The surface to be gripped here is mostly helical and densely charged. Acidic side chains alternate with a few basic ones and with glutamines, and only small apolar patches lie between them. A binder must answer the charges with opposite charges or hydrogen bonds, and still find enough greasy contact to hold its loops in place. The target is far upstream element-binding protein 1, a protein known for binding single-stranded DNA through its KH domains, and the chain shown may be just one domain of it.

Target sequence: SMNAVQEIMIPASKAGLVIGKGGETIKQLQERAGVKMVMIQDGPQNTGADKPLRITGDPYKVQQAKEMVLELIRDQG

Starting antibody Fv, VH then VL: VH: EVQLVQSGAEVKKPGESLKISCKGSGYTFTNNWIGWVRQMPGKGLEWMGIINPEDSGTRYSPSFQGQVTISADKSISTAYLQWSSLKASDTAMYYCARDYVSILLITSDIWGQGTMVTVSS VL: DIQMTQSPSTLSASVGDRVTITCRASQSVRRYLAWYQQRPGKAPKLLIYKASNLQSGVPSRFSGSGSGTEFTLTISSLQPDDFATYYCQHGNFLTTTGTFGQGTKVEIK

Predicted complex (target, then binder):
């Protein structure tokens, strides 16, 4: 397959950490891992619900990106 | 078996140009960033910068920005470090290293054997 | 800028000794810290990543601990192959940082 698509669920309280000021963090995460990342914001806002992060790219890189994002949100206390 | 193999030692004069190479094998070269590290004689390790061979995206340590050029040719699985005009202070061992991507940490899991560059009049 | 300071700069030890090397960051680096070994005339080798994770193929006598600003590399029982220089490194892609400590040379007593 050319690309893989995976979604991981991000706690609402951590979405800002992943996106960063002005989208700077998510831009750098995409560059670091070599994937496309989109936080899915469709539907009601500010509900406290987990938000899907869609990761698209080479299957190996998507798996690495998933691990990287999960470590980022786990490491914030 | 994952390897990074660097070009041979260089003896140069000040003002000359130089391009040294780092060839990866045993893995998909475009899966990882490649970093460069300087070690001046008798001194410690200095991080110079990294490159993503997939798209040639490059980041430099502030101390090395504008001093060297890091580049890659993914078709031959090779990264390069290049000077347009060498100085005697560029005398050092230069290592390339594969960057481990699974976290935001810049961590070098595989290292080349080093290229000694000697610049003297 | 984040500076990484190792102590001691040089350490004399005998085979079998417990050796502890410290790395201090000028500001918090959380757990974004790695340790490397460099034997004389050789390229560096990764020992520990993310402060405490042992790299594959590294003997279990090596361990790392710490977070924030204080980190320790411990060799529980020094072996002949462990006489080398050890470096800590803080690397963070977001800040384009790859700073090494100045190194700790472990010498035979």
């Amino acid at each position: 397959s050319m690309n893989a698509v995976q979604e991981i669920m991000i706690p609402a309280s951590k979405a800002g950490l992943v996106i960063g000021k002005g989208g700077e963090t998510i831009k750098q995460l995409q560059e670091r891992a070599g994937v496309k990342m989109v936080m899915i914001q469709d539907g009601p806002q500010n509900t406290g619900a987990d938000k899907p992060l869609r990761i698209t790219g080479d299957p190996y890189k998507v798996q690495q990106a998933k691990e990287m994002v999960l470590e980022l949100i786990r490491d914030q206390g | 078996e994952v390897q990074l193999v660097q070009s041979g030692a260089e003896v140069k004069k000040p003002g000359e140009s130089l391009k040294i190479s780092c060839k990866g094998s045993g893995y998909t070269f475009t899966n990882n960033w490649i970093g460069w590290v300087r070690q001046m004689p008798g001194k410690g390790l200095e991080w110079m910068g990294i490159i993503n061979p997939e798209d040639s995206g490059t980041r430099y340590s502030p101390s090395f920005q504008g001093q060297v050029t890091i580049s890659a040719d993914k078709s031959i699985s090779t990264a390069y470090l290049q000077w347009s005009s060498l100085k005697a202070s560029d005398t050092a061992m230069y290592y390339c290293a594969r960057d481990y991507v699974s976290i935001l940490l810049i961590t070098s899991d595989i290292w080349g054997q080093g290229t000694m560059v000697t610049v003297s009049s | 800028d984040i500076q990484m300071t190792q102590s001691p700069s040089t350490l004399s030890a005998s085979v079998g000794d417990r050796v502890t090397i410290t790395c201090r960051a000028s500001q918090s680096v959380r757990r974004y810290l790695a340790w490397y070994q460099q034997r004389p005339g050789k390229a560096p080798k990764l020992l520990i990543y993310k402060a405490s994770n042992l790299q594959s193929g590294v003997p279990s006598r090596f361990s790392g601990s710490g977070s924030g600003t204080e980190f320790t590399l411990t060799i529980s029982s020094l072996q002949p192959d462990d006489f080398a220089t050890y470096y800590c490194q803080h690397g963070n892609f977001l800040t384009t940082t790859g700073t090494f400590g100045q190194g700790t040379k472990v010498e035979i007593k």

Residues were numbered sequentially along each chain as shown, not by an antibody numbering scheme. Every structure, and every effect on binding, was computed from models; none has been tested at the bench.

In the starting model, VH Trp33 lay against target Glu31 and Arg32, and VH Arg59 formed a salt bridge with target Glu31. VH Glu54 paired with target Lys61, VH Asp99 with target Arg32, and VL Lys50 with target Glu71. The third heavy-chain loop (CDR-H3) supplied most of the apolar contact, with VH Ile103 on target Glu71 and VH Leu104 on target Leu29 and Met68. VL Phe93 covered target Glu31 and Arg32. This design was the first template.

## VH L105S

This variant replaced a leucine in CDR-H3 with serine. The substitution was favored by the calculation and became part of the template. Leu105 had touched the target only through its backbone, which hydrogen-bonded to target Arg32, and Ser105 kept that bond. Elsewhere, VL Phe93 gained contact with target Gln28, while VH Leu104 lost its contact with target Leu29. Since the leucine side chain had no listed contact of its own, a small polar residue probably suited this charged setting better, though the contacts alone do not settle it.

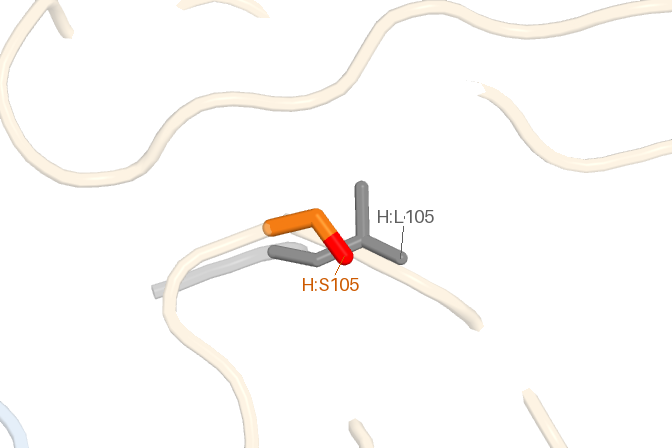
VH L105S, with the old side chain in gray and the new one in orange; target residues would be blue, but none is close enough to be drawn. Each close-up shows one of several predicted models, with close polar atoms joined by dashes; some don't hold up in repeat predictions, and the text doesn't count them.

## VL F93Q

Here the phenylalanine in the third light-chain loop (CDR-L3) became glutamine. The variant was far less likely to bind, by the model, and the template stayed as it was. Phe93 had rested on target Gln28, Glu31 and Arg32. With Gln93 the model no longer placed the binder with confidence, so there were no new contacts to compare. Glutamine is polar and has no aromatic ring, and the likeliest loss was the broad apolar face that had covered the target's arginine.

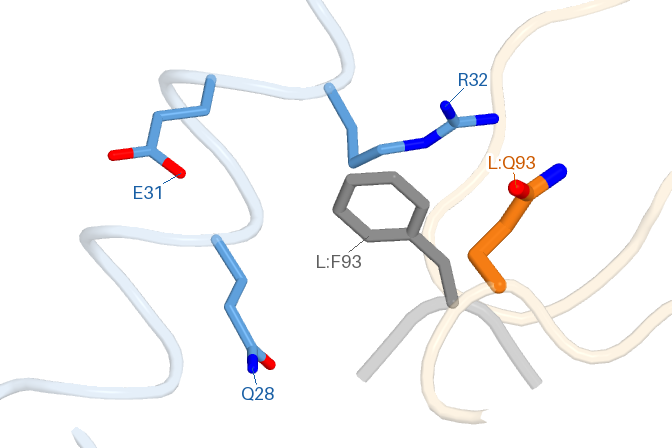
VL F93Q beside target Gln28, Glu31 and Arg32.

## VH I103S with VL Y32H

Two substitutions were made together, one in CDR-H3 and one in the first light-chain loop (CDR-L1). The pair was predicted to be advantageous, and both changes entered the template. Ile103 had packed against target Glu71, an apolar side chain facing a charged one. Ser103 hydrogen-bonded to Glu71 instead, and its backbone bonded to target Arg32. VL Tyr32 had made only marginal contact with target Glu71, Leu72 and Asp75, and His32 grazed Glu71 alone. Nearby, VH Ser102 came to rest on target Glu67, and VH Leu104 regained target Leu29. A polar partner for Glu71 is a plausible reason for the gain, but this variant could not divide the credit.

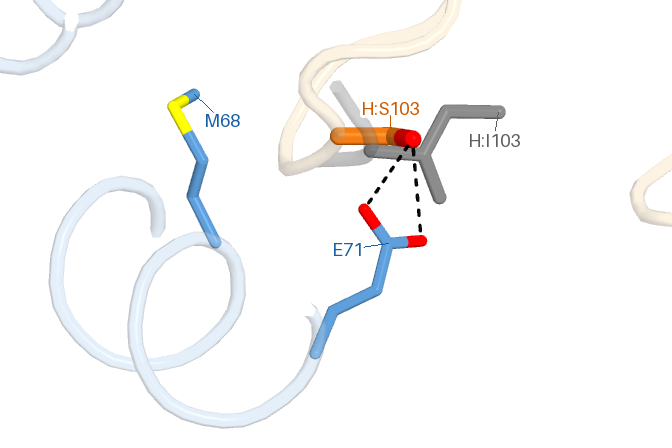
VH I103S beside target Met68 and Glu71.

## VL H32Y

This variant put tyrosine back at VL position 32 and left VH Ser103 in place. The calculation saw essentially no difference, and the template kept His32. Tyr32 skimmed target Glu71 and Asp75, much as His32 had skimmed Glu71. Both side chains are aromatic and can hydrogen-bond, which may be why they were interchangeable at so light a contact. The comparison also helps with the previous pair: most of that predicted gain appeared to survive without the histidine, which points to I103S.

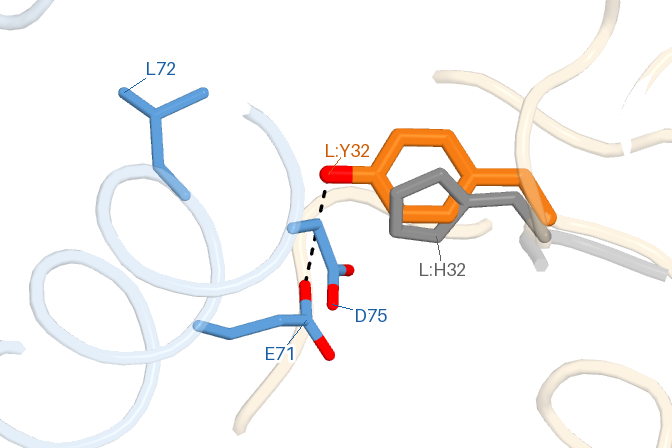
VL H32Y beside target Glu71, Leu72 and Asp75.

## VH E54Y

In the second heavy-chain loop (CDR-H2), glutamate gave way to tyrosine. The substitution was disfavored by the calculation, and Glu54 was retained. The glutamate had formed a salt bridge with target Lys61. Tyr54 still lay against that lysine, so contact remained but the opposite charge was gone. Losing the charge pairing is the simplest explanation for the predicted drop.

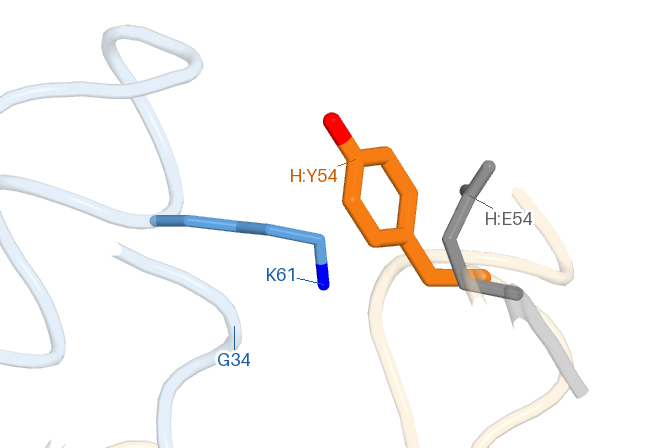
VH E54Y beside target Gly34 and Lys61.

## VH S102K with VL N92Y

One substitution placed a lysine in CDR-H3, and the other a tyrosine in CDR-L3. Together they were predicted to be tolerated, with no real change, so the template was not updated. Ser102 had touched target Gln64 and Glu67; Lys102 kept only Gln64, so its positive charge did not find the nearby glutamate. VL Asn92 had no steady contact with the target, and Tyr92 merely grazed target Leu72. Neither change built a substantial new interaction, which fits a neutral result, although small opposing effects could be hidden in the pair.

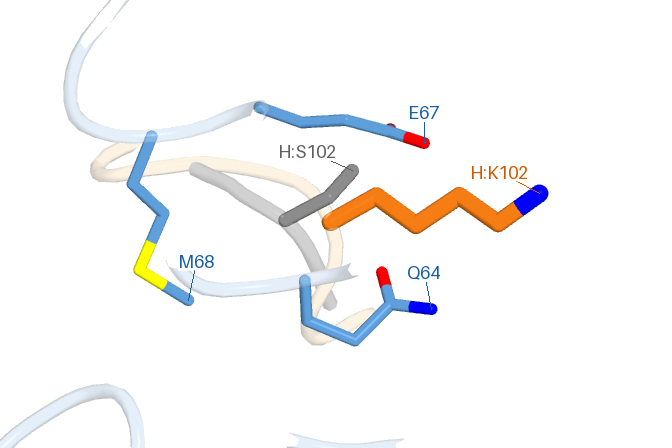
VH S102K beside target Gln64, Glu67 and Met68.

## VH D55N

This CDR-H2 variant exchanged an aspartate for the uncharged asparagine of nearly the same size. By the model it was neither more nor less likely to bind, and Asp55 stayed. Neither residue made a steady contact with the target. At a position so detached from the interface, removing a charge would be expected to matter little.

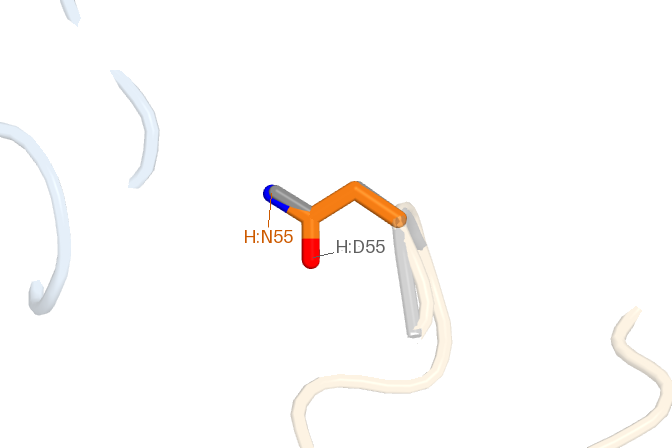
VH D55N, with no target residue close enough to be drawn.

## VH L104G

The leucine near the middle of CDR-H3 was cut back to glycine. This was predicted to be severely damaging, and the template was unchanged. Leu104 had packed on target Leu29, Arg32, Met68 and Leu72, reaching the main apolar patch of the site, while its backbone hydrogen-bonded to target Glu71. With Gly104 the model found no placement it could trust. Glycine has no side chain to fill that patch, so lost apolar contact probably accounts for much of the effect.

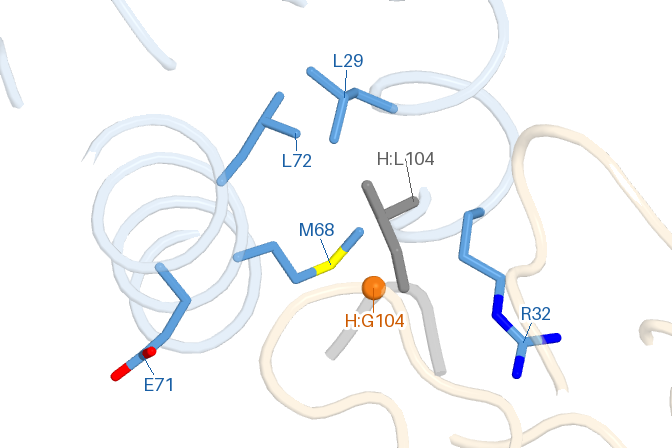
VH L104G beside target Leu29, Arg32, Met68, Glu71 and Leu72.

## VH D99W with VH S102Q

Both substitutions fell in CDR-H3: aspartate to tryptophan at 99 and serine to glutamine at 102. The combination was strongly disfavored by the calculation and was not carried forward. Asp99 had formed a salt bridge with target Arg32, and Ser102 had rested on target Gln64 and Glu67. The variant gave no reliable pose, so neither new side chain could be assigned a contact. Tryptophan cannot supply the negative charge that had met Arg32, which is a reasonable suspicion, but the two changes were not separated.

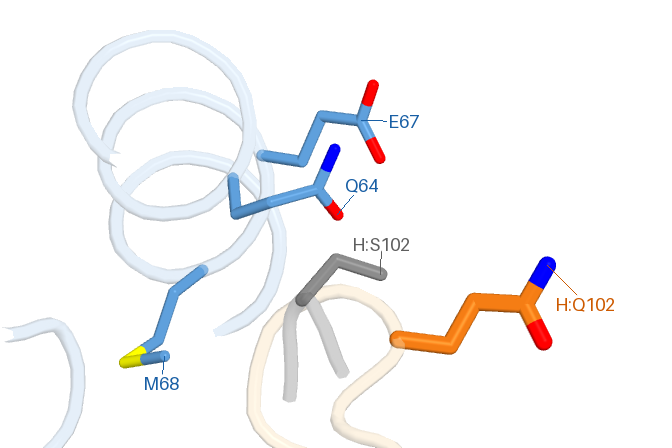
VH S102Q laid onto the earlier design's pose, beside target Gln64, Glu67 and Met68.

## VH R59Y with VH S105T

Tyrosine replaced the CDR-H2 arginine, and threonine replaced the serine gained earlier at 105. This double variant was much less likely to bind, by the model, and the template held. Arg59 had hydrogen-bonded to target Gln28 and formed a salt bridge with target Glu31; Tyr59 only brushed Glu31. Thr105 lost the backbone hydrogen bond to target Arg32 and made slight contact with Arg32 and Glu71. VH Thr30, VH Ser103 and VH Leu104 also lost contacts, against one new hydrogen bond from VH Ser102 to target Gln64. Loss of the positive charge opposite Glu31 probably contributed, but the share due to S105T is unknown.

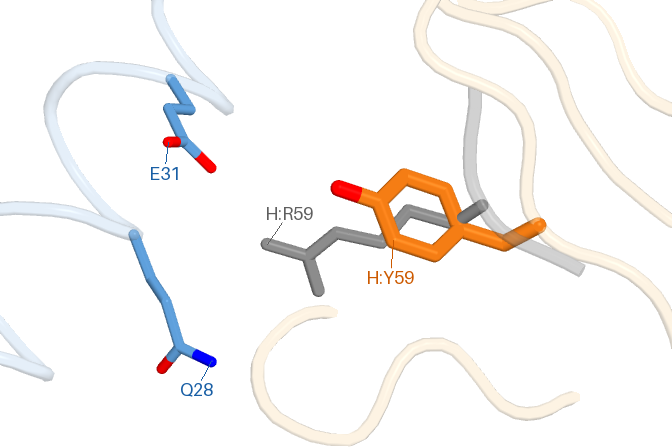
VH R59Y beside target Gln28 and Glu31.

## VH V101S with VL N92Y

This variant changed a CDR-H3 valine to serine and again brought tyrosine to VL position 92. The pair was favored by the calculation, and both substitutions joined the template. Val101 had packed on target Gln64, whereas Ser101 hydrogen-bonded to both Gln64 and target Tyr60. The backbone of VH Ser102 also gained a hydrogen bond to Gln64. Tyr92 again only grazed target Leu72. A polar side chain facing polar partners is the likelier source of the gain, yet V101S was never tried alone.

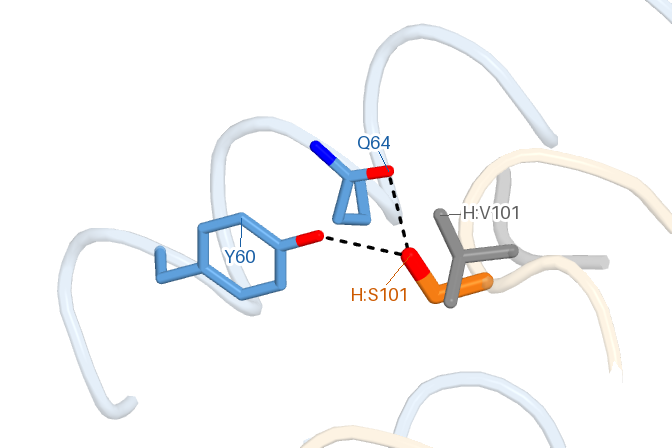
VH V101S beside target Tyr60 and Gln64.

## VH R59K with VL F93L

Lysine took the place of VH Arg59, and leucine that of VL Phe93. The pair was predicted to be heavily damaging, and neither change was kept. Lys59 found no steady contact, so the links to target Gln28 and Glu31 both disappeared even though the positive charge was conserved. Leu93 touched only target Arg32, where the phenylalanine had also covered Gln28 and Glu31. VH Ser102 gained hydrogen bonds to target Gln64 and Glu67, which evidently did not compensate. Both replacements offered less than the originals, lysine in hydrogen bonding and leucine in aromatic surface, but their effects cannot be apportioned.

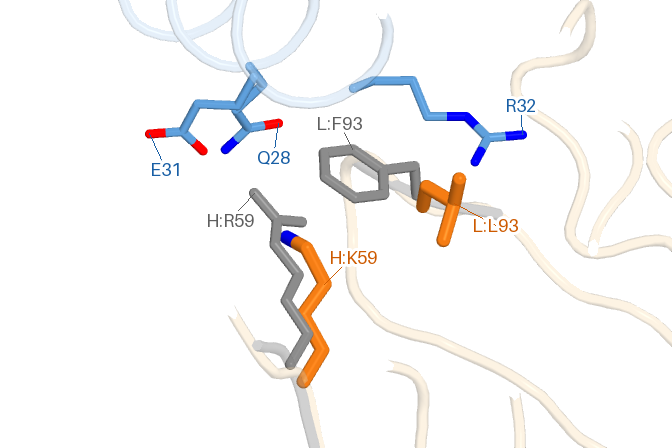
VL F93L and VH R59K beside target Gln28, Glu31 and Arg32.

## VH S101Y with VH S103Y

Two CDR-H3 serines became tyrosines. The variant was less likely to bind, by the model, and both serines remained. Tyr101 packed on target Gln64 but lost the hydrogen bonds to Gln64 and Tyr60. Tyr103 kept its backbone bond to target Arg32 and packed on target Glu71 in place of hydrogen-bonding to it. The backbones of VH Tyr100 and VH Ser102 each lost a hydrogen bond as well. The added bulk may have disturbed the loop, though which tyrosine mattered more is unresolved.

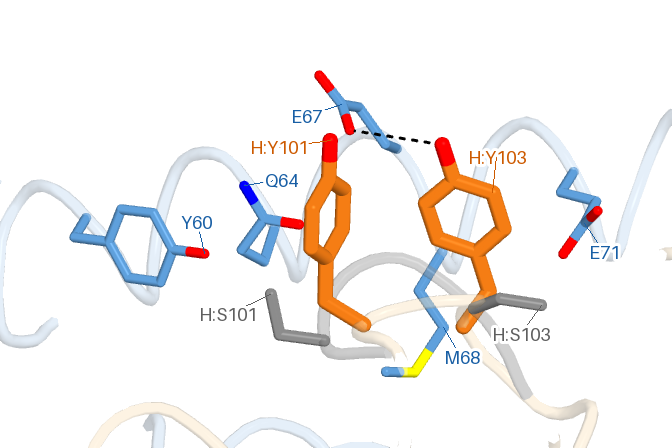
VH S103Y and VH S101Y beside target Tyr60, Gln64, Glu67, Met68 and Glu71.

## VH R59F

Phenylalanine was tested at VH position 59, this time with no other change. It was disfavored by the calculation, and Arg59 stayed in the template. Phe59 barely reached target Glu31 and lost the hydrogen bond to target Gln28. VH Trp33 also gave up its contact with Glu31, and VH Leu104 its contact with target Arg32. An apolar ring cannot replace a salt bridge to a glutamate, and here that shortfall was seen in isolation.

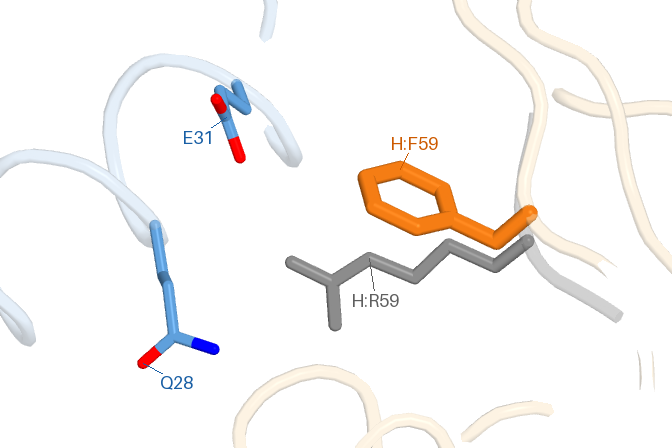
VH R59F beside target Gln28 and Glu31.

## VL R30Q with VL Y92P

Both substitutions lay in the light chain: arginine to glutamine in CDR-L1, and tyrosine to proline in CDR-L3. Together they were predicted to be very damaging, so the template kept Arg30 and Tyr92. The Arg30 side chain had hydrogen-bonded to the backbone of target Asp75 and packed on Asp75 and Gln76. Gln30 retained only a hydrogen bond to Gln76, and Pro92 lost even the slight touch on target Leu72. In the heavy chain, Ser103 lost its hydrogen bond to target Glu71. Removing a positive charge beside Asp75 may have hurt, but the pair leaves the cause open.

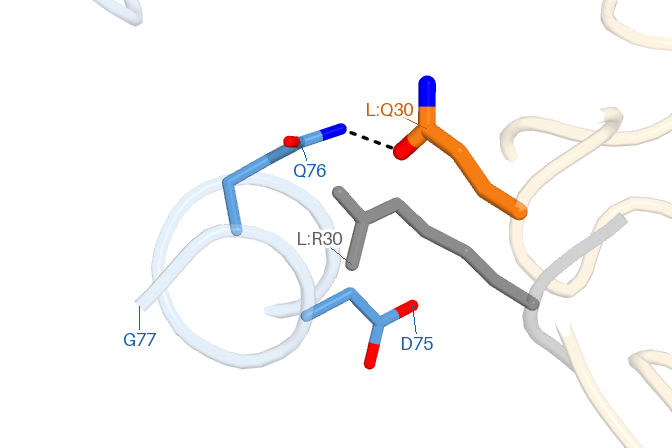
VL R30Q beside target Asp75, Gln76 and Gly77.

## VH S103W

Tryptophan replaced Ser103 in CDR-H3. The substitution was predicted to be damaging, and the serine was kept. Trp103 preserved the backbone hydrogen bond to target Arg32 but not the bond to target Glu71. VH Ser101 lost its hydrogen bonds to target Tyr60 and Gln64, while VH Ser102 exchanged its backbone bond to Gln64 for another hydrogen bond to the same residue. So large a side chain probably upset the neighboring serines as well as its own contact.

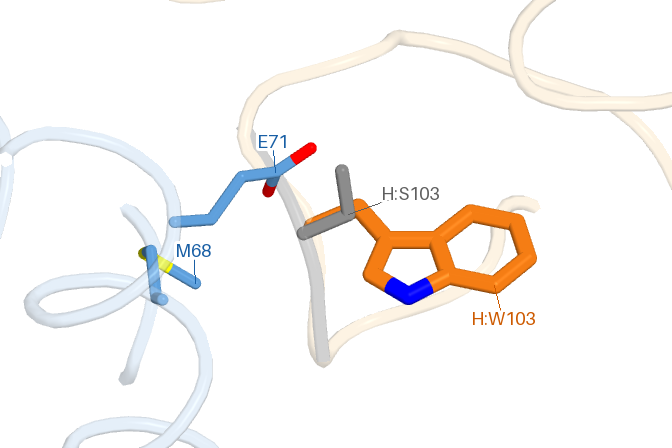
VH S103W beside target Met68 and Glu71.

## The final design and what this target wants

The best design was the template reached with V101S and N92Y. It carried L105S, I103S and V101S in VH, and Y32H and N92Y in VL, and by the model it was far more likely to bind than the starting Fv.

Final VH and VL: VH: EVQLVQSGAEVKKPGESLKISCKGSGYTFTNNWIGWVRQMPGKGLEWMGIINPEDSGTRYSPSFQGQVTISADKSISTAYLQWSSLKASDTAMYYCARDYSSSLSITSDIWGQGTMVTVSS VL: DIQMTQSPSTLSASVGDRVTITCRASQSVRRHLAWYQQRPGKAPKLLIYKASNLQSGVPSRFSGSGSGTEFTLTISSLQPDDFATYYCQHGYFLTTTGTFGQGTKVEIK

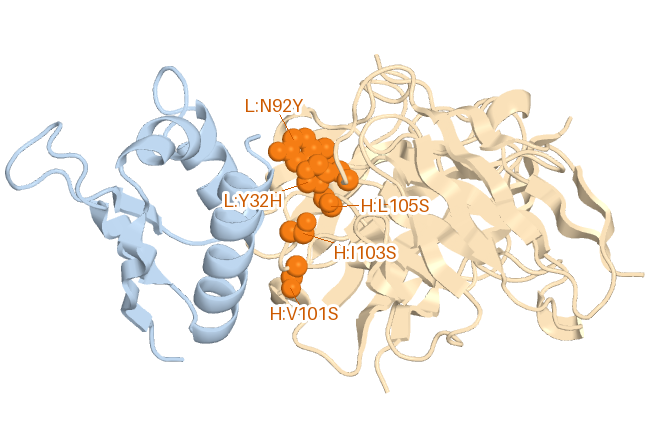
The whole final complex, with the target in pale blue, the binder in pale orange, and the side chains that differ from the start as orange spheres.

The predictions favored a binder that meets this target's charges with matching polar groups and saves its greasy bulk for a few places. At VH 59 they favored arginine, facing target Gln28 and Glu31. Phenylalanine alone was worse there, and tyrosine and lysine failed in company with other changes. At VH 54 an acidic residue suited target Lys61 better than tyrosine did. VH Asp99, opposite target Arg32, and VL Arg30, beside target Asp75, look worth keeping for the same reason, but each was tested only within a pair.

Two positions called for apolar surface. VH 104 needed a side chain such as leucine to fill the patch around target Leu29, Met68 and Leu72. VL 93 favored phenylalanine over target Arg32; glutamine was far worse, and leucine did poorly alongside R59K.

Along the rest of CDR-H3, small polar residues were favored. Serine at VH 103 outdid isoleucine and tryptophan, and tyrosine also fared worse in a double change. Serine at VH 101 looked better than valine, with the caveat that VL N92Y came with it. At VH 105, serine was preferred to leucine. VL 32 accepted histidine or tyrosine, and VH 55 accepted aspartate or asparagine, so neither seems a promising place to seek large gains.

The predictions advise against bulky aromatics among the CDR-H3 serines, against trading charged partners for neutral ones, and against trimming the leucine at VH 104.